Editing an antibody Fv against lipoyl synthase

The binder, an antibody Fv, covers a patch of helices and adjoining loops on lipoyl synthase from an unclassified member of the Actinomycetota. The surface is rich in aspartate and glutamate, with some aromatic and small nonpolar side chains among them. The structures and outcomes that follow are computed by a structural model, plausible but untested by experiment.

Target sequence: MVKTGFMVGLGETADEVDALLDRLAEVGVDVVTIGQYLRPSSRHLPVVEYVPPQVFAGYASYGEELGLVVVSGPFVRSSFEAEAAYRQALRRKGWGACS

Starting Fv: VH: DVQLQESGPSLVKPSQTLSLTCSVTGDSITSDYWSWIRKFPGNRLEYMGYVSYSGRTYYNPSLKSRISITRDTSKNQYYLDLNSVTTEDTATYYCANLKKGYWGQGTLVTVSA VL: DIVLTQSPATLSVTPGNSVSLSCRASQSVANSLHWYQQKSHESPRLLIKAASTLMSGIPSRFSGSGSGTDFTLSINSVETEDFGMYFCQQGKYRQKTFGGGTKLEIK

Backbone model:
């Protein structure tokens, strides 16, 4: 099981996100999380935009067509959404419910 | 030097399938996004869809039930099929690489009985 | 769908004068707004990429500005070869959309 994550709202285009998802699927990633970049302090990159929820849903649909398990949304962070994604990835890849 | 060239019939009857070919030279169709765009009488441009470097497609929702974009990487060609055409599909059809700004010369397709 | 509204629909100008063409998006496209010129019987020609990046081979009298929803194409000292149609296009989303165009014509 290989997982990764990235943040959006830094000025990227949908084509750039789609290309990244294509690459992640090609290199064997199983689970991808996509969240909204929030500026930790004034010393970090500014938020270019707050990405609408329907755009996050579009990224999830795109990745699912590639065979990825995608958890995307404006409030997605690493820990608790990742567990649900783990369980879904196990079932999709035929690994079963290992606990 | 990248060149795109549309080919196919200039006249199609209503209810038939419009089929066009884009021949690409100077670049590989496995290296970028390759699009179809059409320009209606009155200068309205409509994005129809693309085939990506990996062979995945995107279709404009207004056309989704009628459009198919395919490719043949051995010929370095990609294709447009538009089913069940009506006179409202009369337009100049372009193949294009929008990222790099390359466009074919365009081909006028008239849909008429 | 992202609607791009170009204004004016037609702009008449005497060669040597400067003009500005407007493109407004129905929602933010960040800087993913591109400008094309299309003359009669020719294919669209990409002038400006990503709001303000002048393409190689395009004269420096062309410039672009704006971000988000409001964008401008400026032509300083219009020349006779500049007359034709100008379109904006957004590339922010998978569904690319084009503006309705501005016709630049001789006054």
């Amino acid at each position: 099981m290989v997982k990764t994550g990235f943040m959006v709202g830094l000025g990227e285009t949908a084509d750039e996100v789609d290309a990244l998802l294509d690459r992640l699927a090609e290199v064997g990633v199983d689970v991808v999380t996509i969240g909204q970049y929030l500026r930790p302090s004034s010393r970090h990159l500014p938020v270019v935009e707050y990405v609408p929820p329907q755009v996050f849903a579009g990224y999830a649909s795109y990745g699912e067509e590639l065979g990825l398990v995608v958890v995307s949304g404006p409030f997605v962070r690493s820990s608790f959404e990742a567990e649900a994604a783990y369980r879904q990835a196990l079932r999709r890849k035929g690994w079963g419910a290992c606990s | 030097d990248v060149q795109l060239q549309e080919s196919g019939p200039s006249l199609v009857k209503p209810s038939q399938t419009l089929s066009l070919t884009c021949s690409v030279t100077g670049d590989s169709i496995t290296s970028d996004y390759w699009s179809w765009i059409r320009k209606f009488p009155g200068n309205r441009l409509e994005y129809m869809g693309y085939v990506s470097y990996s062979g995945r497609t995107y279709y404009n929702p207004s056309l989704k039930s009628r459009i198919s974009i395919t490719r043949d990487t051995s010929k370095n060609q990609y294709y447009l099929d538009l089913n069940s055409v009506t006179t409202e599909d009369t337009a100049t059809y372009y193949c294009a690489n929008l990222k790099k700004g390359y466009w074919g010369q365009g081909t006028l397709v008239t849909v008429s009985a | 769908d992202i609607v791009l509204t170009q204004s004016p629909a037609t702009l008449s100008v005497t060669p040597g004068n400067s003009v500005s063409l407007s493109c407004r998006a129905s929602q933010s496209v960040a800087n993913s707004l591109h400008w094309y010129q299309q003359k009669s019987h020719e294919s669209p020609r990409l002038l400006i990429k990503a709001a303000s990046t002048l393409m190689s081979g395009i004269p420096s009298r062309f410039s672009g500005s704006g971000s988000g929803t409001d964008f401008t194409l400026s032509i300083n000292s219009v020349e006779t070869e500049d007359f034709g149609m100008y379109f904006c296009q957004q590339g922010k989303y998978r569904q690319k959309t084009f503006g309705g165009g501005t016709k630049l014509e001789i006054k």

Numbering runs sequentially along each chain, without an antibody numbering scheme. Each mutant is built on and compared with the parent sequence, the best design up to that point.

At the start, heavy-chain Tyr33 and Tyr53 hydrogen-bond to the target backbone at Asp15 and Ala19, respectively, while heavy-chain Arg56 meets target Tyr62, Glu65 and Leu66. In CDR-L3, light-chain Lys92, Arg94 and Lys96 form salt bridges with target Glu49, Asp18 and Asp15, in that order.

1. With tryptophan in place of heavy-chain Tyr33, arginine in place of heavy-chain Tyr53 and valine in place of light-chain Ser32, the binder's predicted hold on the target is far weaker. Both tyrosines bond to the target backbone in the parent, and Ser32 grazes target Thr13. The mutant cannot be placed reliably, so no single edit can be blamed.

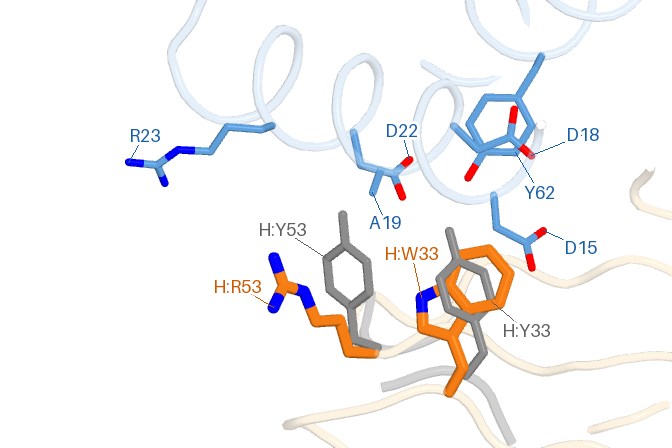
Heavy-chain Arg53 and Trp33 overlaid on the parent complex near target Asp15, Ala19 and Asp22, with old side chains gray, new ones orange and target residues blue. The close-ups each come from a single predicted structure, whose polar contacts are dashed; the description keeps to bonds found in a majority of the models.

2. In the light chain, asparagine in place of Gly91, leucine in place of Arg94 and asparagine in place of Lys96 appear highly detrimental to predicted binding. No dependable complex emerges. Gly91 only skims target Thr13, but the other edits remove the charges paired with target Asp18 and Asp15, a likely cost on so acidic a surface.

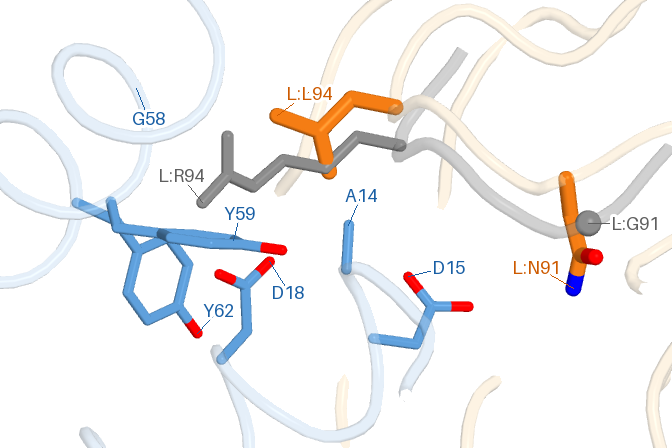
Light-chain Leu94 and Asn91 overlaid on the parent complex near target Ala14, Asp15 and Asp18.

3. The binder with lysine in place of heavy-chain Arg56, histidine in place of heavy-chain Tyr58 and tryptophan in place of light-chain Arg94 is predicted to outbind the parent sequence. Trp94 trades the salt bridge to target Asp18 for a hydrogen bond and lies against target Ala14, Val55, Gly58 and Tyr59. Its broad ring plausibly suits this largely nonpolar patch, though the edits share the credit. Lys56 still reaches target Tyr62 and Glu65, and His58 makes no lasting contact. Hydrogen bonds also appear from heavy-chain Tyr50 to target Asp15 and from light-chain Tyr93 to target Glu49. All three edits are carried forward.

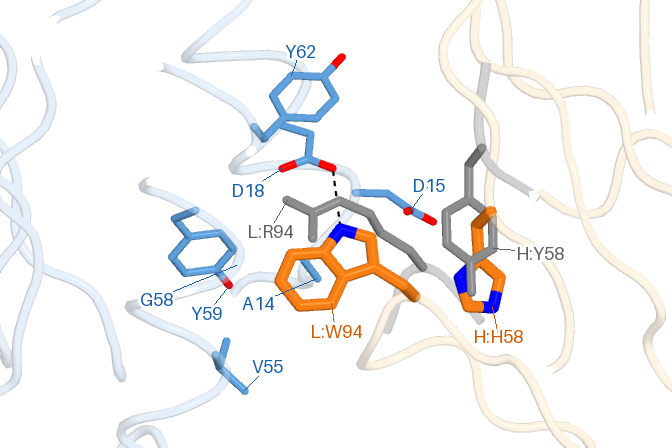
Light-chain Trp94 and heavy-chain His58 with target Ala14, Asp18, Val55, Gly58 and Tyr59.

4. By the model's reckoning, the mutant with lysine in place of heavy-chain Ser54 is a stronger binder than the parent sequence. Serine scarcely reaches target Asp22 and Tyr62, whereas the longer lysine rests against Asp22. A positive charge beside this carboxylate probably helps as well. The edit is kept.

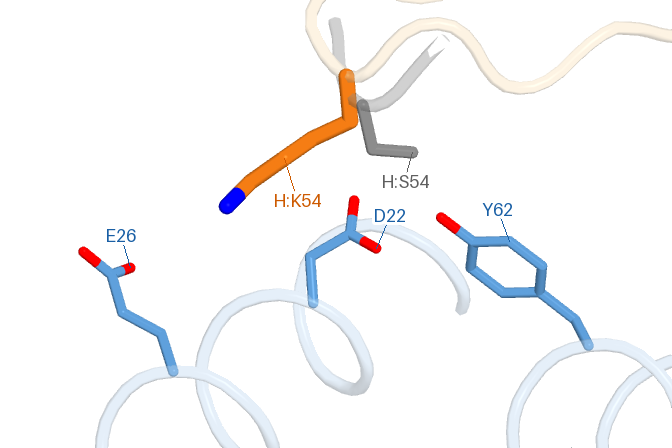
Heavy-chain Lys54 in place of serine, with target Asp22, Glu26 and Tyr62.

5. Once threonine is in place of heavy-chain Lys56, tyrosine in place of light-chain Ser32 and tryptophan in place of light-chain Tyr93, predicted affinity is much lower. Tyr32 presses on target Thr13, and Trp93 covers target Glu49, Pro52 and Val55 but lacks the hydrogen bond to Glu49. Thr56 gives up the salt bridge that Lys56 makes with target Asp18 in this parent, and hardly reaches Tyr62. The added packing may not repay these polar losses.

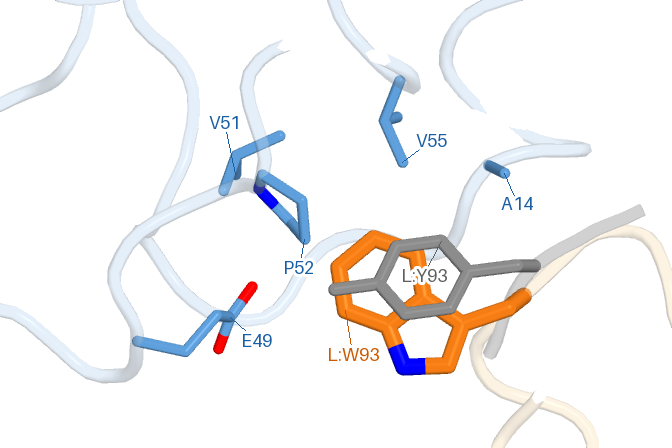
Light-chain Trp93 in place of tyrosine, with target Glu49, Pro52 and Val55.

6. With isoleucine in place of heavy-chain Tyr53, arginine in place of light-chain Lys92 and tyrosine in place of light-chain Trp94, the modelled hold is far weaker. In the parent, Tyr53 hydrogen-bonds to target Asp22, Lys92 ties together target Glu12, Ala14 and Glu49, and Trp94 covers its patch. The mutant has no trustworthy placement, so conserving charge at 92 and aromatic character at 94 is not enough in this combination.

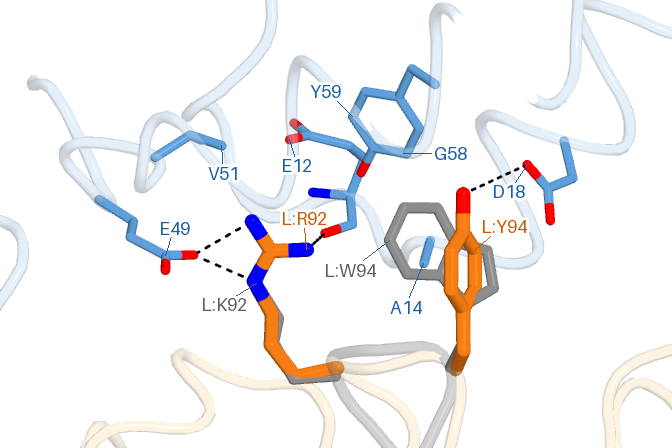
Light-chain Tyr94 and Arg92 with target Glu12, Ala14, Asp18, Glu49 and Tyr59.

7. Leucine in place of light-chain Tyr93 appears severely detrimental to computed binding. The tyrosine hydrogen-bonds to target Glu49 and leans on Val55, and without it the model finds no convincing complex. Leucine has no hydroxyl to offer the carboxylate, which may matter in this parent.

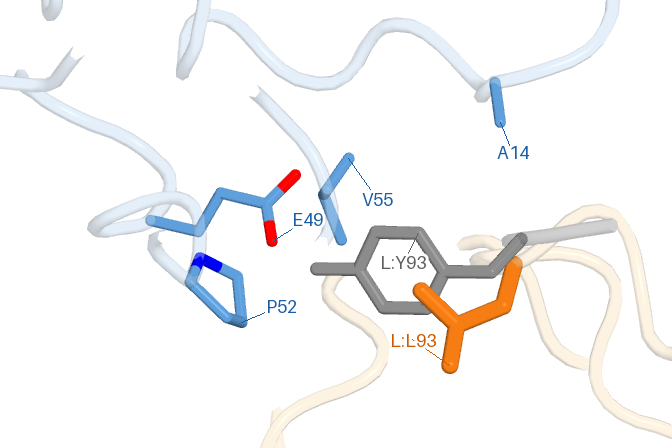
Light-chain Leu93 overlaid on the parent complex near target Ala14, Glu49, Pro52 and Val55.

8. The binder with asparagine in place of heavy-chain Lys54, leucine in place of light-chain Ser32 and isoleucine in place of light-chain Trp94 is predicted to fall far short of the parent sequence. Its position on the target is uncertain. Asparagine removes the charge beside target Asp22, and isoleucine has neither the breadth of tryptophan nor a hydrogen-bond donor for target Asp18. Either loss could contribute, as could the extra bulk at 32.

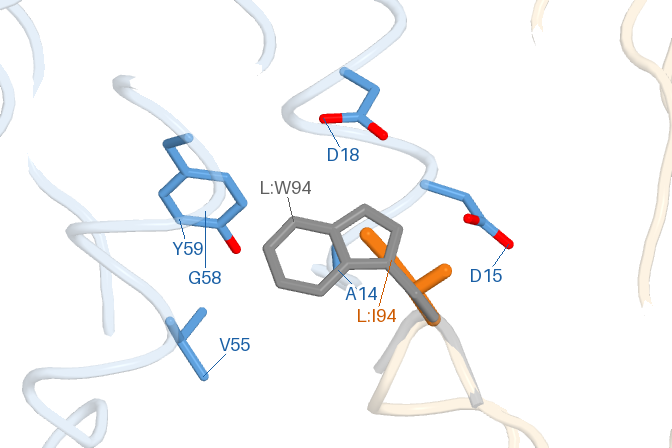
Light-chain Ile94 overlaid on the parent complex near target Ala14, Asp18, Val55 and Tyr59.

9. By the model's reckoning, the light-chain mutant with asparagine in place of Ala30, histidine in place of Ser32 and arginine in place of Lys96 binds about as well as the parent sequence. Asn30 stays peripheral, His32 gains a hydrogen bond to the backbone of target Gly11 and packs against Thr13, and Arg96 preserves the salt bridge to target Asp15. Heavy-chain Tyr50 loses its bond to Asp15, perhaps offsetting the gain. The edits are not kept.

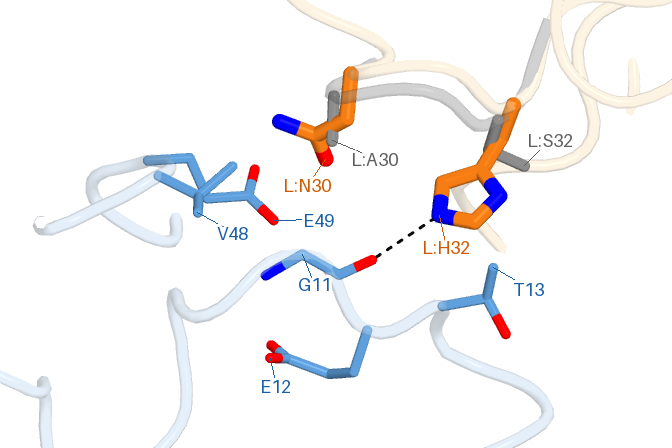
Light-chain His32 and Asn30 with target Gly11, Thr13, Val48 and Glu49.

10. Once proline is in place of heavy-chain Tyr53, glutamate in place of light-chain Met55 and leucine in place of light-chain Tyr93, predicted affinity is higher. The contacts do not explain this. Hydrogen bonds to target Asp22 and Glu49 disappear, neither Pro53 nor Glu55 engages the target steadily, and Leu93 only brushes target Ala14 and Val55. Leu93 alone fares very poorly in mutant 7, so its effect evidently depends on one or both companions. All three edits are carried forward.

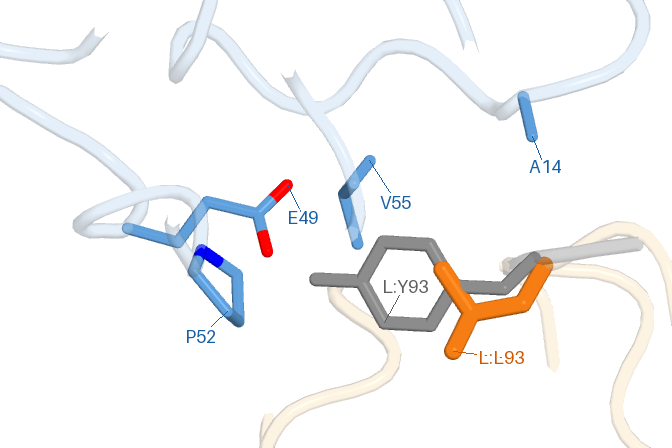
Light-chain Leu93 in place of tyrosine, with target Ala14, Glu49, Pro52 and Val55.

11. With lysine in place of each of heavy-chain Tyr33 and Tyr50, and histidine in place of light-chain Lys96, the predicted hold is weaker. Both new lysines form salt bridges with target Asp15, and Lys33 also reaches Asp18. They replace the tyrosines' hydrogen bonds to Asp15, while His96 offers it a hydrogen bond instead of a salt bridge. Crowding flexible, like-charged side chains around one aspartate may cost more than it returns.

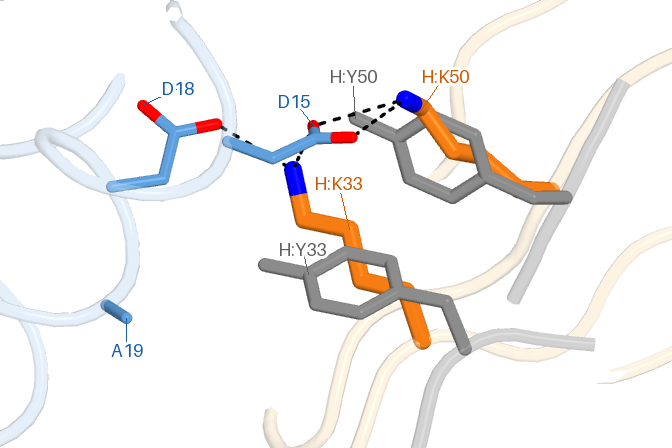
Heavy-chain Lys33 and Lys50 with target Asp15, Asp18 and Ala19.

12. Isoleucine in place of heavy-chain Ser52, phenylalanine in place of light-chain Ser28 and alanine in place of light-chain Gly91 appear inconsequential for predicted binding. Ile52 gains contact with target Tyr62 and Phe28 with target Val48 and Glu49, while Ala91 remains at the fringe of target Thr13. Light-chain Trp94 loses its packing against target Asp18, possibly cancelling these gains. The parent sequence stands.

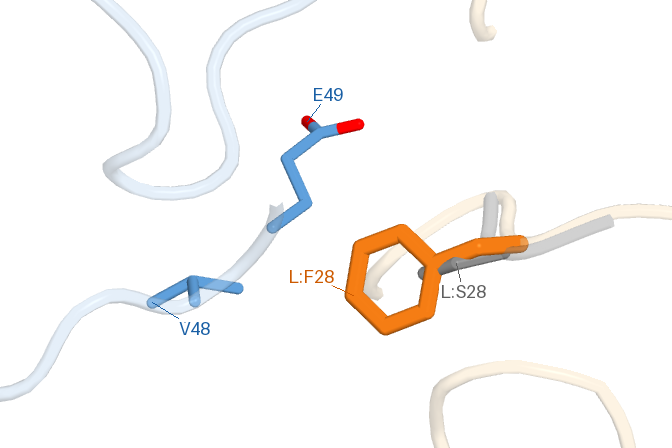
Light-chain Phe28 in place of serine, with target Val48 and Glu49.

13. The binder with proline in place of light-chain Ser28 roughly matches the parent sequence in the model. Either residue makes only glancing contact with target Glu49, suggesting that little depends on this side chain. Serine stays.

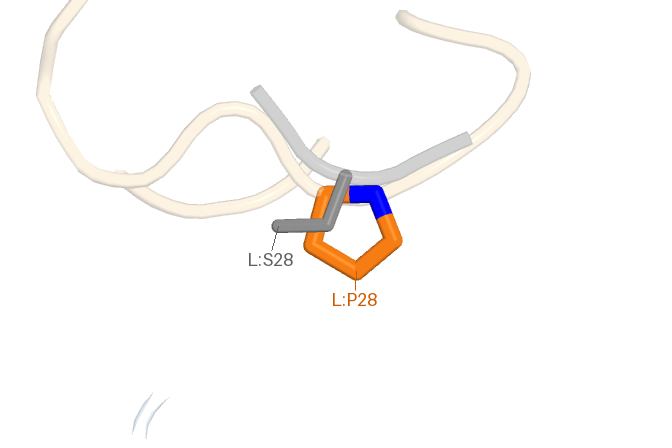
Light-chain Pro28 in place of serine, with no target residue near enough to draw.

14. By the model's reckoning, the mutant with methionine in place of light-chain Gln27 is about as good a binder as the parent sequence. Methionine settles against target Pro52, which glutamine only grazes, but this nonpolar contact is probably too peripheral to matter. Glutamine stays.

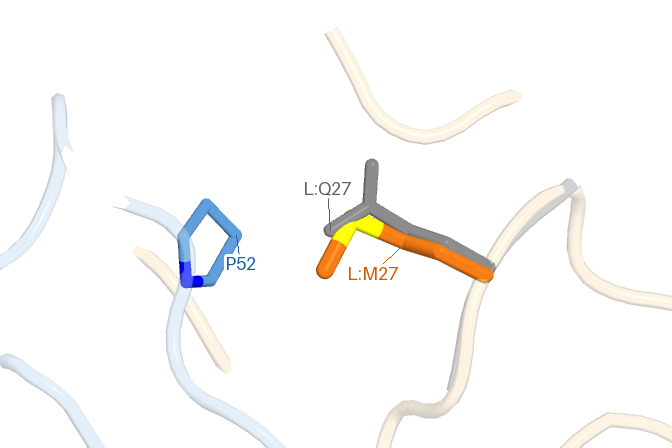
Light-chain Met27 in place of glutamine, with target Pro52.

15. Once serine is in place of heavy-chain Lys54, arginine in place of heavy-chain Lys56 and arginine in place of light-chain Trp94, predicted affinity is much lower. All three restore starting residues. Arg56 regains target Glu65 and Leu66, and Arg94 its salt bridge with target Asp18. However, the tryptophan's packing is gone, as are the contacts Lys54 now makes with target Asp22 and Glu26 and the bond from heavy-chain Tyr50 to target Asp15. These losses apparently outweigh the recovered salt bridges.

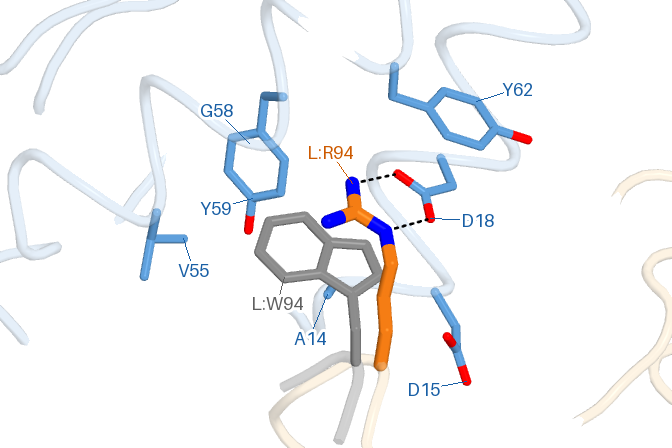
Light-chain Arg94 in place of tryptophan, with target Ala14, Asp18, Val55 and Tyr59.

16. With threonine in place of light-chain Trp94, the computed hold is far weaker, and no reliable complex forms in the model. This lone edit shows how much the parent depends on the tryptophan. Threonine is presumably too small to span target Ala14, Val55, Gly58 and Tyr59 while bonding to Asp18.

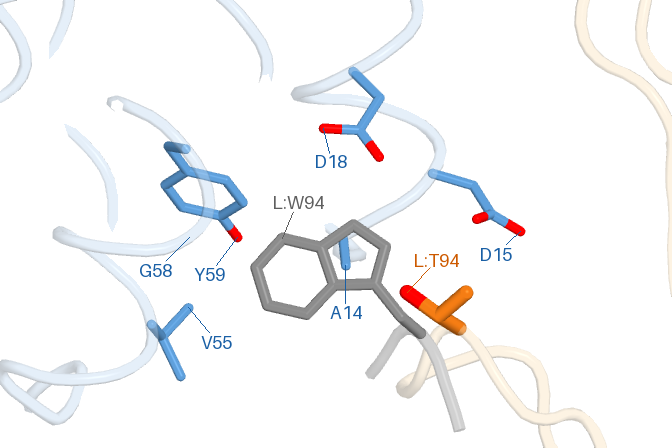
Light-chain Thr94 overlaid on the parent complex near target Ala14, Asp18, Val55 and Tyr59.

17. Leucine in place of heavy-chain Ser52, threonine in place of light-chain Ser32 and phenylalanine in place of light-chain Leu93 appear strongly detrimental to predicted binding. Leu52 skirts target Asp15, Asp18 and Asp22, Thr32 rests on target Thr13, and Phe93 gains nothing over leucine. The Fv shifts, and heavy-chain Tyr50 loses its hydrogen bond to Asp15. The added bulk may displace the binder, though the responsible edit is unclear.

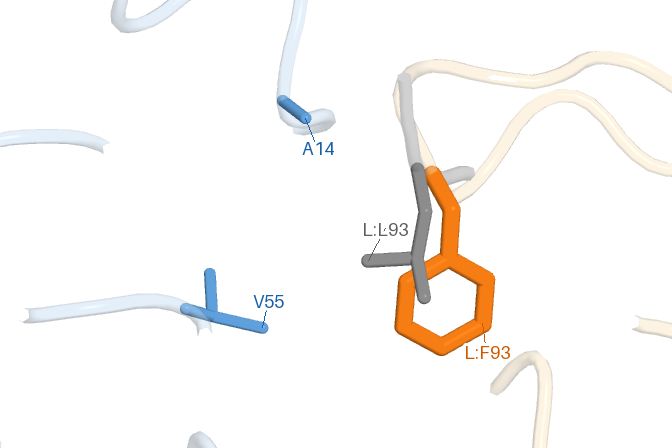
Light-chain Phe93 in place of leucine, with target Ala14 and Val55.

The best design is mutant 10, which has a confidently modelled interface and is predicted to bind far better than the starting Fv. It carries heavy-chain Pro53, Lys54, Lys56 and His58, and light-chain Glu55, Leu93 and Trp94.

Final Fv: VH: DVQLQESGPSLVKPSQTLSLTCSVTGDSITSDYWSWIRKFPGNRLEYMGYVSPKGKTHYNPSLKSRISITRDTSKNQYYLDLNSVTTEDTATYYCANLKKGYWGQGTLVTVSA VL: DIVLTQSPATLSVTPGNSVSLSCRASQSVANSLHWYQQKSHESPRLLIKAASTLESGIPSRFSGSGSGTDFTLSINSVETEDFGMYFCQQGKLWQKTFGGGTKLEIK

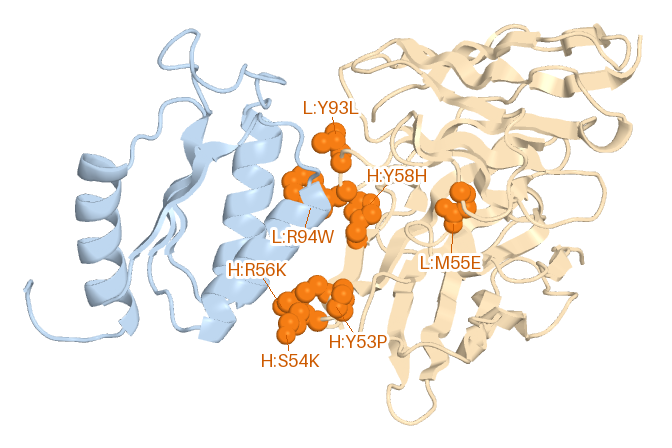
The whole final complex, with the target pale blue, the binder pale orange and side chains that differ from the start as orange spheres.

For this target, the predictions favor a large aromatic side chain surrounded by well-placed positive charges and hydrogen bonds. Light-chain 94 is best served by tryptophan, which covers the patch around target Val55 and Tyr59 and bonds to Asp18. Light-chain Lys92 holds target Glu49 and the backbone at Glu12 and Ala14. Target Asp15 is met by heavy-chain Tyr33 and Tyr50 and by a positive residue at light-chain 96. Heavy-chain 54 benefits from lysine beside target Asp22 and Glu26, while heavy-chain Lys56 lies against target Tyr62.

The predictions argue against shrinking light-chain Trp94, stripping positive charge from CDR-L3 or crowding target Asp15 with lysines, although the last two are tested only in combinations. Extra packing from light-chain 27 or 28 brings no evident gain, and a residue at light-chain 93 must be judged together with the edits that accompany it.